# Side-chain changes in a nanobody directed at YafQ

A helix-borne tryptophan, with its broad indole ring, is the most distinctive residue of this site on YafQ, a bacterial mRNA interferase. The binder is a 116-residue nanobody, numbered sequentially and not by an antibody scheme. Nothing here is measured experimentally: structures and binding effects alike are computational predictions.

Target sequence: MYTLRMQGKFKRDLKLCAKRGYDMSLMWYAAGMLYETGILPPMYLTHRLKGKFSGYYECHITPDWLLIWYISGNEIVFVSTGTHSDLLDR

Starting binder: EVQLVESGGGLVQPGRSLTLSCAASGFTFIISRMGWYRQAPGKQRELVAAIQGFLTDYADSVKGRFTISRDNAKNSIYLQMNSLRPEDTALYYCAAKDPIRGVRYWGQGTQVTVSS

In the starting model, the tryptophan, target W28, meets binder I31 (CDR1), Q52 (CDR2) and P99 (CDR3). Binder F54 and L55 lie against the target helix bearing K11, L14 and K15. Target Y35 contacts binder T28 and I30, while target E36 forms a hydrogen bond with binder T28 and a salt bridge with binder R101. All changes are made in the binder, each on the running best.

## 1. I30L+I100G

Here is what I30L+I100G does to this binder: it sharply lowers predicted affinity. Beforehand, binder I30 rests against target L4 and Y35, and binder I100 against target G32 and E36. The candidate has no reliable pose. Glycine removes a nonpolar side chain and may loosen CDR3, but its effect cannot be separated from the leucine's. The starting design is retained.

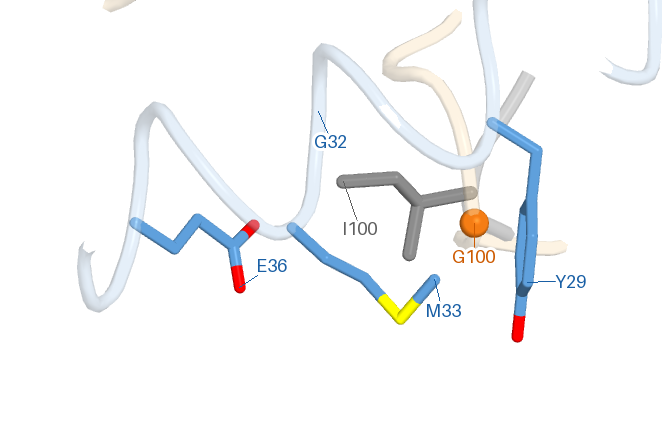
I100G beside target Y29, G32, M33 and E36, with the old side chain gray, the new one orange and target residues blue. These views use one predicted model apiece and draw its polar contacts as dashes; the text counts only contacts that most of the models share.

## 2. G53I

The binder with G53I should, by prediction, bind less avidly than the running best. Binder G53, in CDR2, only grazes target W28, and the isoleucine variant cannot be placed with confidence. A branched side chain may crowd this spot or disfavor a backbone shape that glycine allows. The change is dropped.

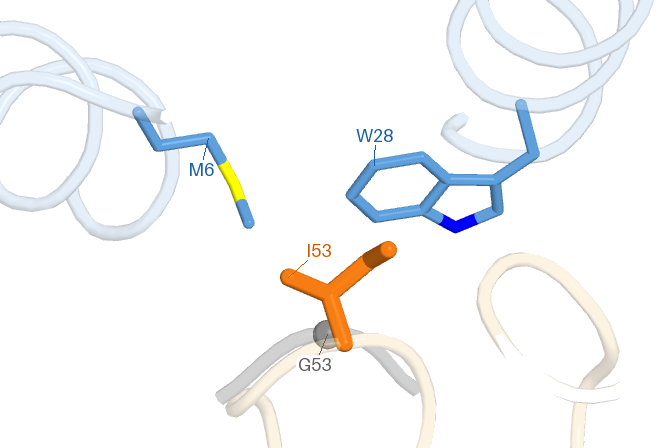
G53I with target M6 and W28.

## 3. I100M

The I100M variant is predicted to bind the target better. This CDR3 residue keeps its contact with target G32 and exchanges target E36 for Y29. Methionine is unbranched and flexible, which plausibly lets it lie across the helix surface left open by the glycine and reach the aromatic ring. The candidate becomes the running best.

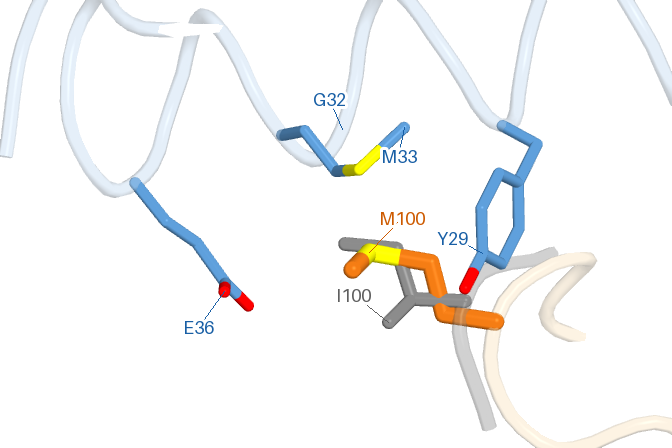
I100M with target Y29, G32, M33 and E36.

## 4. F54E

The F54E variant is expected to associate far less readily than the running best. Binder F54, in CDR2, nestles among target M6, K11, L14 and K15, whereas glutamate retains only K11, forming a salt bridge. Binder I31 also loses target A31 and G32, although binder M100 gains target M33. The charge pair apparently cannot replace a ring covering nonpolar side chains and lysine stems. F54 stays.

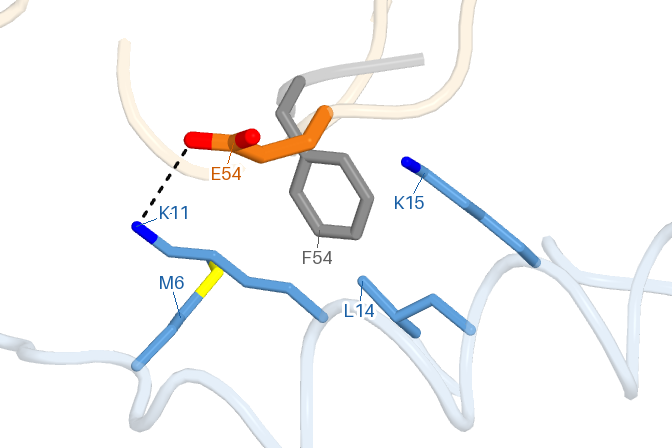
F54E with target M6, K11, L14 and K15.

## 5. I31V+V103R

For I31V+V103R, the computed consequence for complex formation is a gain. In CDR1, the smaller valine preserves isoleucine's contacts with target W28, A31 and G32. Binder T28 recovers its hydrogen bond to target E36, and binder M100 picks up target M33. Position 103, in CDR3, makes no persistent target contact with either side chain. Valine may allow a closer fit, but neither change is isolated. Both are carried forward.

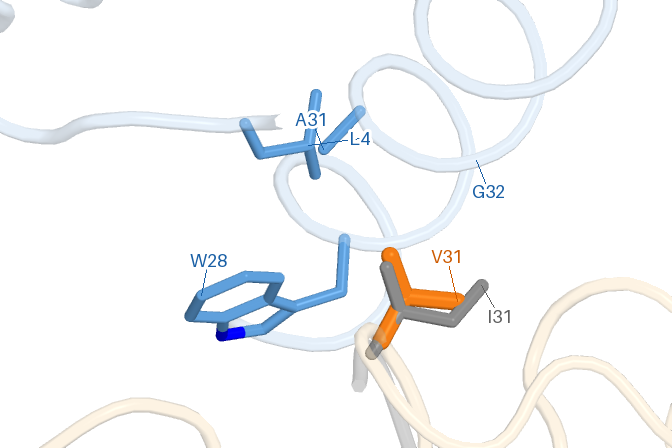
I31V with target L4, W28, A31 and G32.

## 6. G53R+F54M

Set against the running best, G53R+F54M has much worse predicted binding. No dependable pose emerges. A long, charged residue replaces the glycine beside target W28, while the ring that meets target M6, K11, L14 and K15 disappears. Either change could unsettle CDR2, and neither is kept.

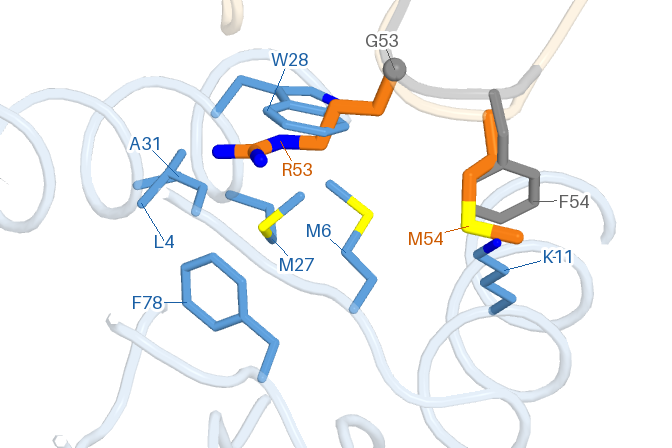
G53R+F54M laid onto the earlier design's pose, with target residues including M6, K11 and W28.

## 7. G53A+F54G

G53A+F54G greatly lowers the binder's predicted affinity. The new alanine touches target M6 and W28, but glycine at binder position 54 holds none of the phenylalanine's contacts. An added methyl group is probably poor compensation for a lost aromatic ring, and may carry a cost of its own. The pair is discarded.

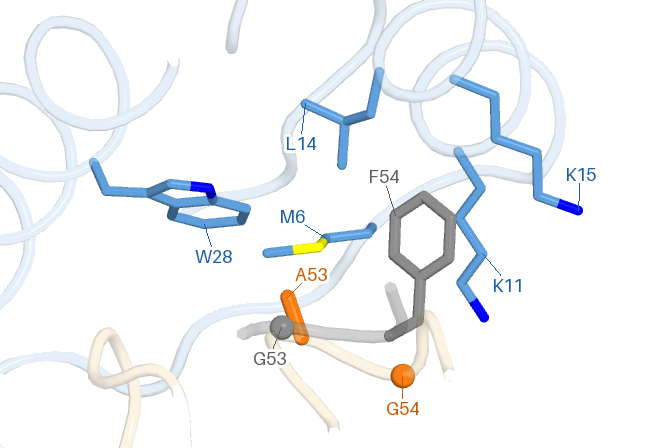
G53A+F54G with target M6, K11, L14, K15 and W28.

## 8. I30V+P99A

The binder with I30V+P99A is expected to bind more avidly than the running best. In CDR1, valine keeps target Y35 but gives up target L4. In CDR3, alanine only brushes target W28 and Y29, against which proline had rested. These reduced contacts do not explain the improvement, though replacing proline might relax the loop. Both changes enter the running best.

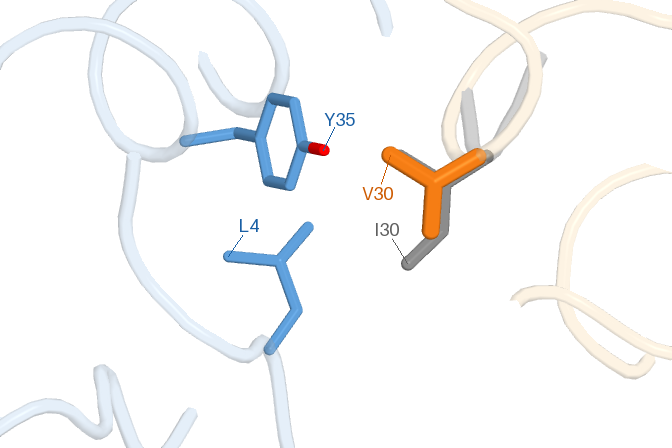
I30V with target L4 and Y35.

## 9. V31A+G53A

The V31A+G53A variant is predicted to bind much worse, and its placement is uncertain. The pair trims the valine that covers target W28, A31 and G32, and adds a methyl group where glycine skims W28. Both changes could disturb the fit around the tryptophan. Neither is adopted.

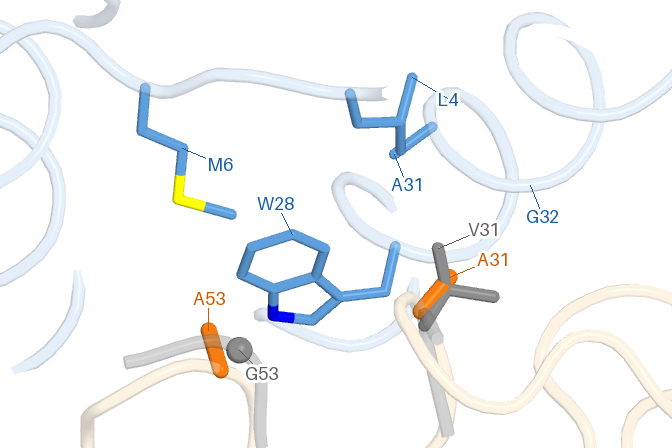
V31A+G53A with target L4, M6, W28, A31 and G32.

## 10. V30L+F54M

In the model, V30L+F54M associates far less readily than the running best. Binder residue 30 shifts from target Y35 to L4, and methionine keeps only target K11 among the ring's partners. The hydrogen bond from binder T28 to target E36 is lost, although binder R101 regains its salt bridge there. Nonpolar character alone seems insufficient when side-chain shapes change. The running best stands.

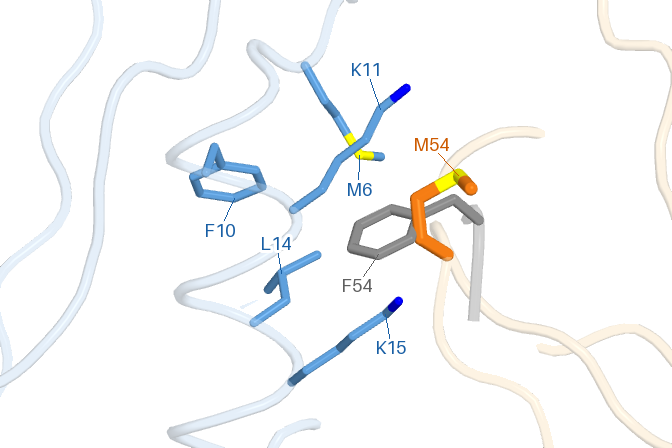
F54M with target M6, F10, K11, L14 and K15.

## 11. G53I+M100Y

G53I+M100Y brings a large predicted loss in complex formation. The model gives no trustworthy pose. Isoleucine beside target W28 is already unfavorable alone in candidate 2, and a rigid tyrosine may fit poorly where methionine lies over target Y29 and G32. The pair is set aside.

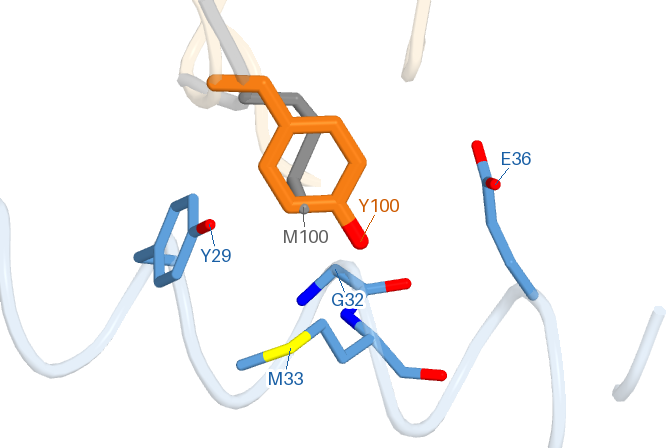
M100Y with target Y29, G32, M33 and E36.

## 12. T28D+F54V

Compared with the running best, T28D+F54V is judged worse in computed binding. In CDR1, aspartate still touches target Y35 but replaces threonine's hydrogen bond to target E36 with a nearby like charge. Valine retains target K11 and K15 while losing M6 and L14. Repulsion and shorter nonpolar reach may both contribute, despite new contacts elsewhere. Neither change is kept.

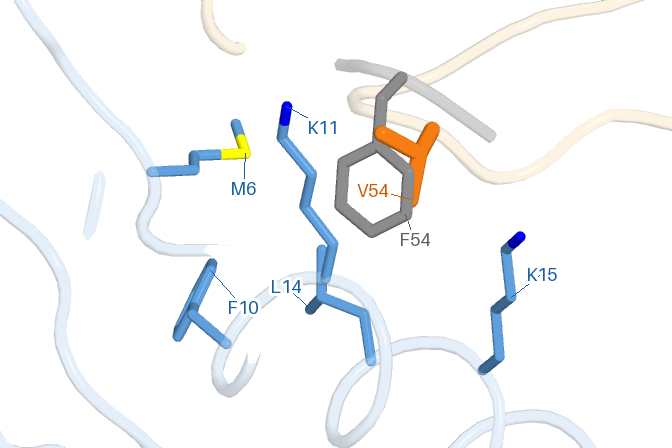
F54V with target M6, F10, K11, L14 and K15.

## 13. Q52L+M100T

The effect of Q52L+M100T on this binder is a steep fall in predicted affinity. In the running best, binder Q52 lies against target W28 and binder M100 against target Y29 and G32; the candidate's contacts cannot be assigned reliably. Loss of glutamine's polar amide or of methionine's reach could be responsible. Both changes are dropped.

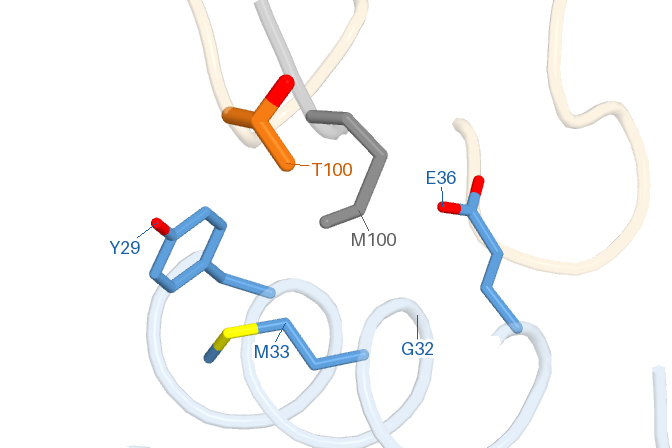
M100T with target Y29, G32, M33 and E36.

## 14. V31W+G53D

The binder with V31W+G53D is expected to bind far less avidly than the running best. No convincing pose is found. Tryptophan is probably too bulky for valine's place against target W28, A31 and G32, and aspartate would bring a charge to the largely nonpolar surroundings of W28. The running best is unchanged.

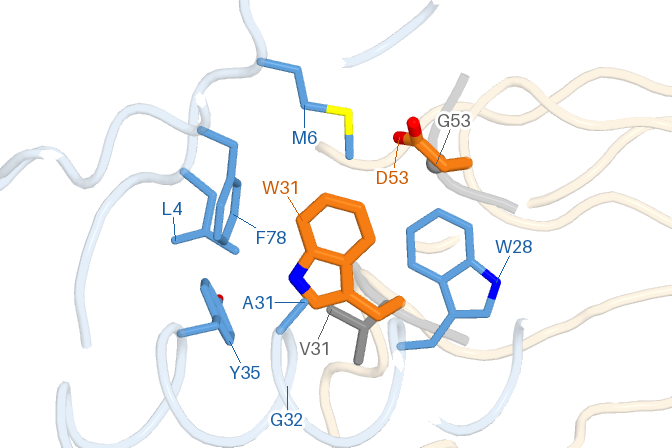
V31W+G53D with target residues including M6, W28, A31 and G32.

## 15. F54E

The F54E variant, now made on the updated running best, is predicted to bind worse. As in candidate 4, glutamate forms a salt bridge with target K11 and forfeits M6, L14 and K15. Binder Q52 gains a hydrogen bond to target W28, and binder L55 trades target K15 for K11. These adjustments appear not to make up for the ring, so F54 remains.

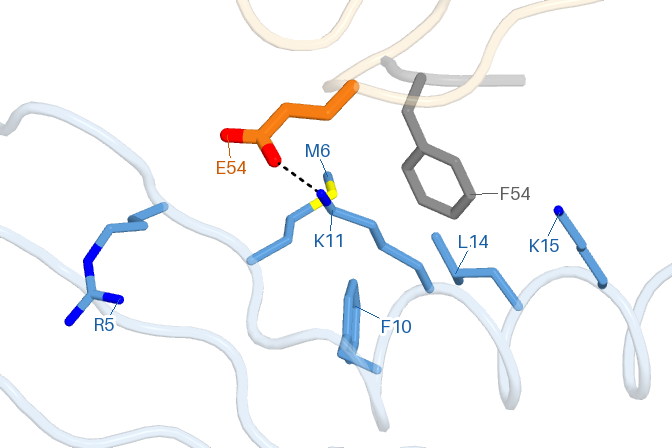
F54E with target R5, M6, F10, K11, L14 and K15.

## 16. F54D+M100L

The F54D+M100L variant is modelled as associating much less readily than the running best. Aspartate pairs with target K11 and loses the ring's other partners. Leucine adds target M33 and E36 to Y29 and G32, while binder T28 loses its hydrogen bond to target E36. The resemblance to F54E suggests a cost from the acid, although leucine may share it. The candidate is not retained.

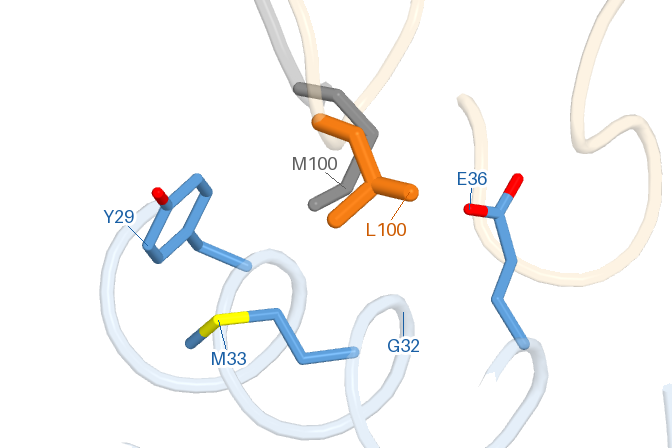
M100L with target Y29, G32, M33 and E36.

## 17. G53L

For G53L, the predicted consequence for complex formation is a loss. Leucine presses against target M6 and W28, where glycine scarcely reached W28. Other contacts with W28 appear, but binder V31 loses that residue and binder L55 loses target L14. The added bulk seems to displace its neighbors, and glycine is kept.

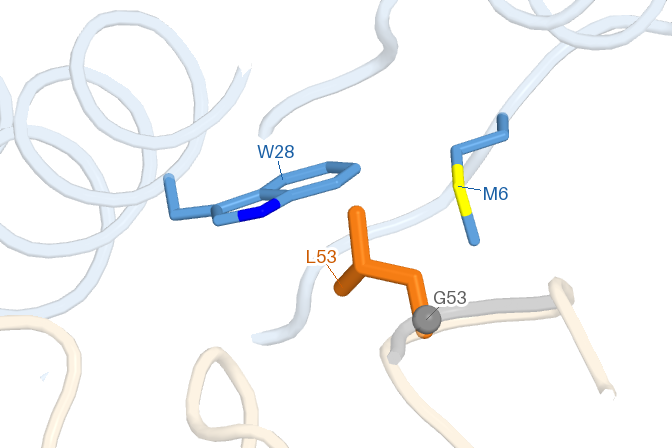
G53L with target M6 and W28.

## 18. L55P+A99N

Assessed against the running best, L55P+A99N has far worse computed binding. Its position on the target is unresolved. Proline removes the leucine that covers target L14 and K15 and constrains the CDR2 backbone, while asparagine adds a polar group near target W28 and Y29. Their separate effects are unknown, and neither is adopted.

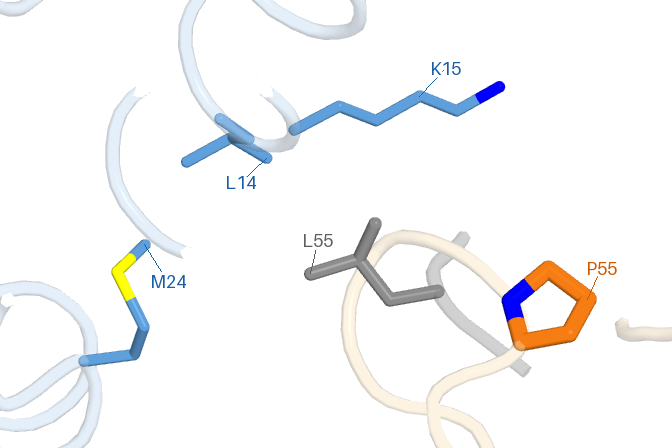
L55P with target L14, K15 and M24.

## 19. V31L+M100L

V31L+M100L markedly lowers predicted affinity. Binder residue 31 keeps target W28 and A31 but exchanges G32 for L4. Binder residue 100 adds target M33 and E36, while binder L55 loses target L14. The leucines may shift how the nanobody sits, so that broader local contact gives a poorer overall fit. Neither is carried forward.

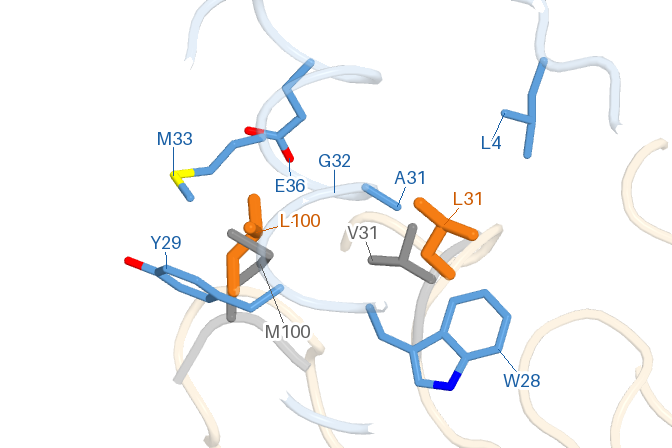
V31L+M100L with target L4, W28, Y29, A31, G32, M33 and E36.

## The resulting design and the target's preferences

The best design overall is candidate 8, which carries I30V+I31V+P99A+I100M+V103R. It is predicted to bind far better than the starting design, and its interface is modelled with confidence.

Final binder: EVQLVESGGGLVQPGRSLTLSCAASGFTFVVSRMGWYRQAPGKQRELVAAIQGFLTDYADSVKGRFTISRDNAKNSIYLQMNSLRPEDTALYYCAAKDAMRGRRYWGQGTQVTVSS

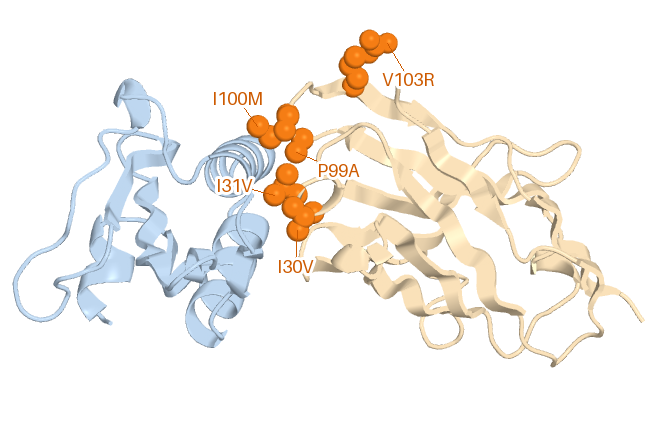
The whole final complex, with the target pale blue, the binder pale orange and side chains that differ from the start as orange spheres.

The predictions favor a closely fitted, largely nonpolar interface. In CDR2, they favor phenylalanine at position 54, spanning target M6, K11, L14 and K15, with leucine at 55 beside it. Next to target W28, the best design keeps binder Q52 and G53, and every candidate replacing that glycine fares worse.

In CDR1, the favored combination has compact valines at 30 and 31, the first against target Y35 and the second over target W28, A31 and G32, plus a neutral threonine at 28 that hydrogen-bonds to target E36. In CDR3, flexible methionine at 100 suits target Y29 and G32 and is the only improvement demonstrated alone. The benefits of binder V30, V31, A99 and R103 are known only in pairs.

The predictions argue against bulk at binder position 53 and against trading the ring at 54 for an acid, even one that forms a salt bridge. Paired changes also caution against smaller or nonaromatic residues at 54, leucine at 30, larger residues at 31 and negative charge near target E36. On this surface, additional contacts often accompany weaker predicted binding, and preserving the fit of neighboring residues appears to matter more.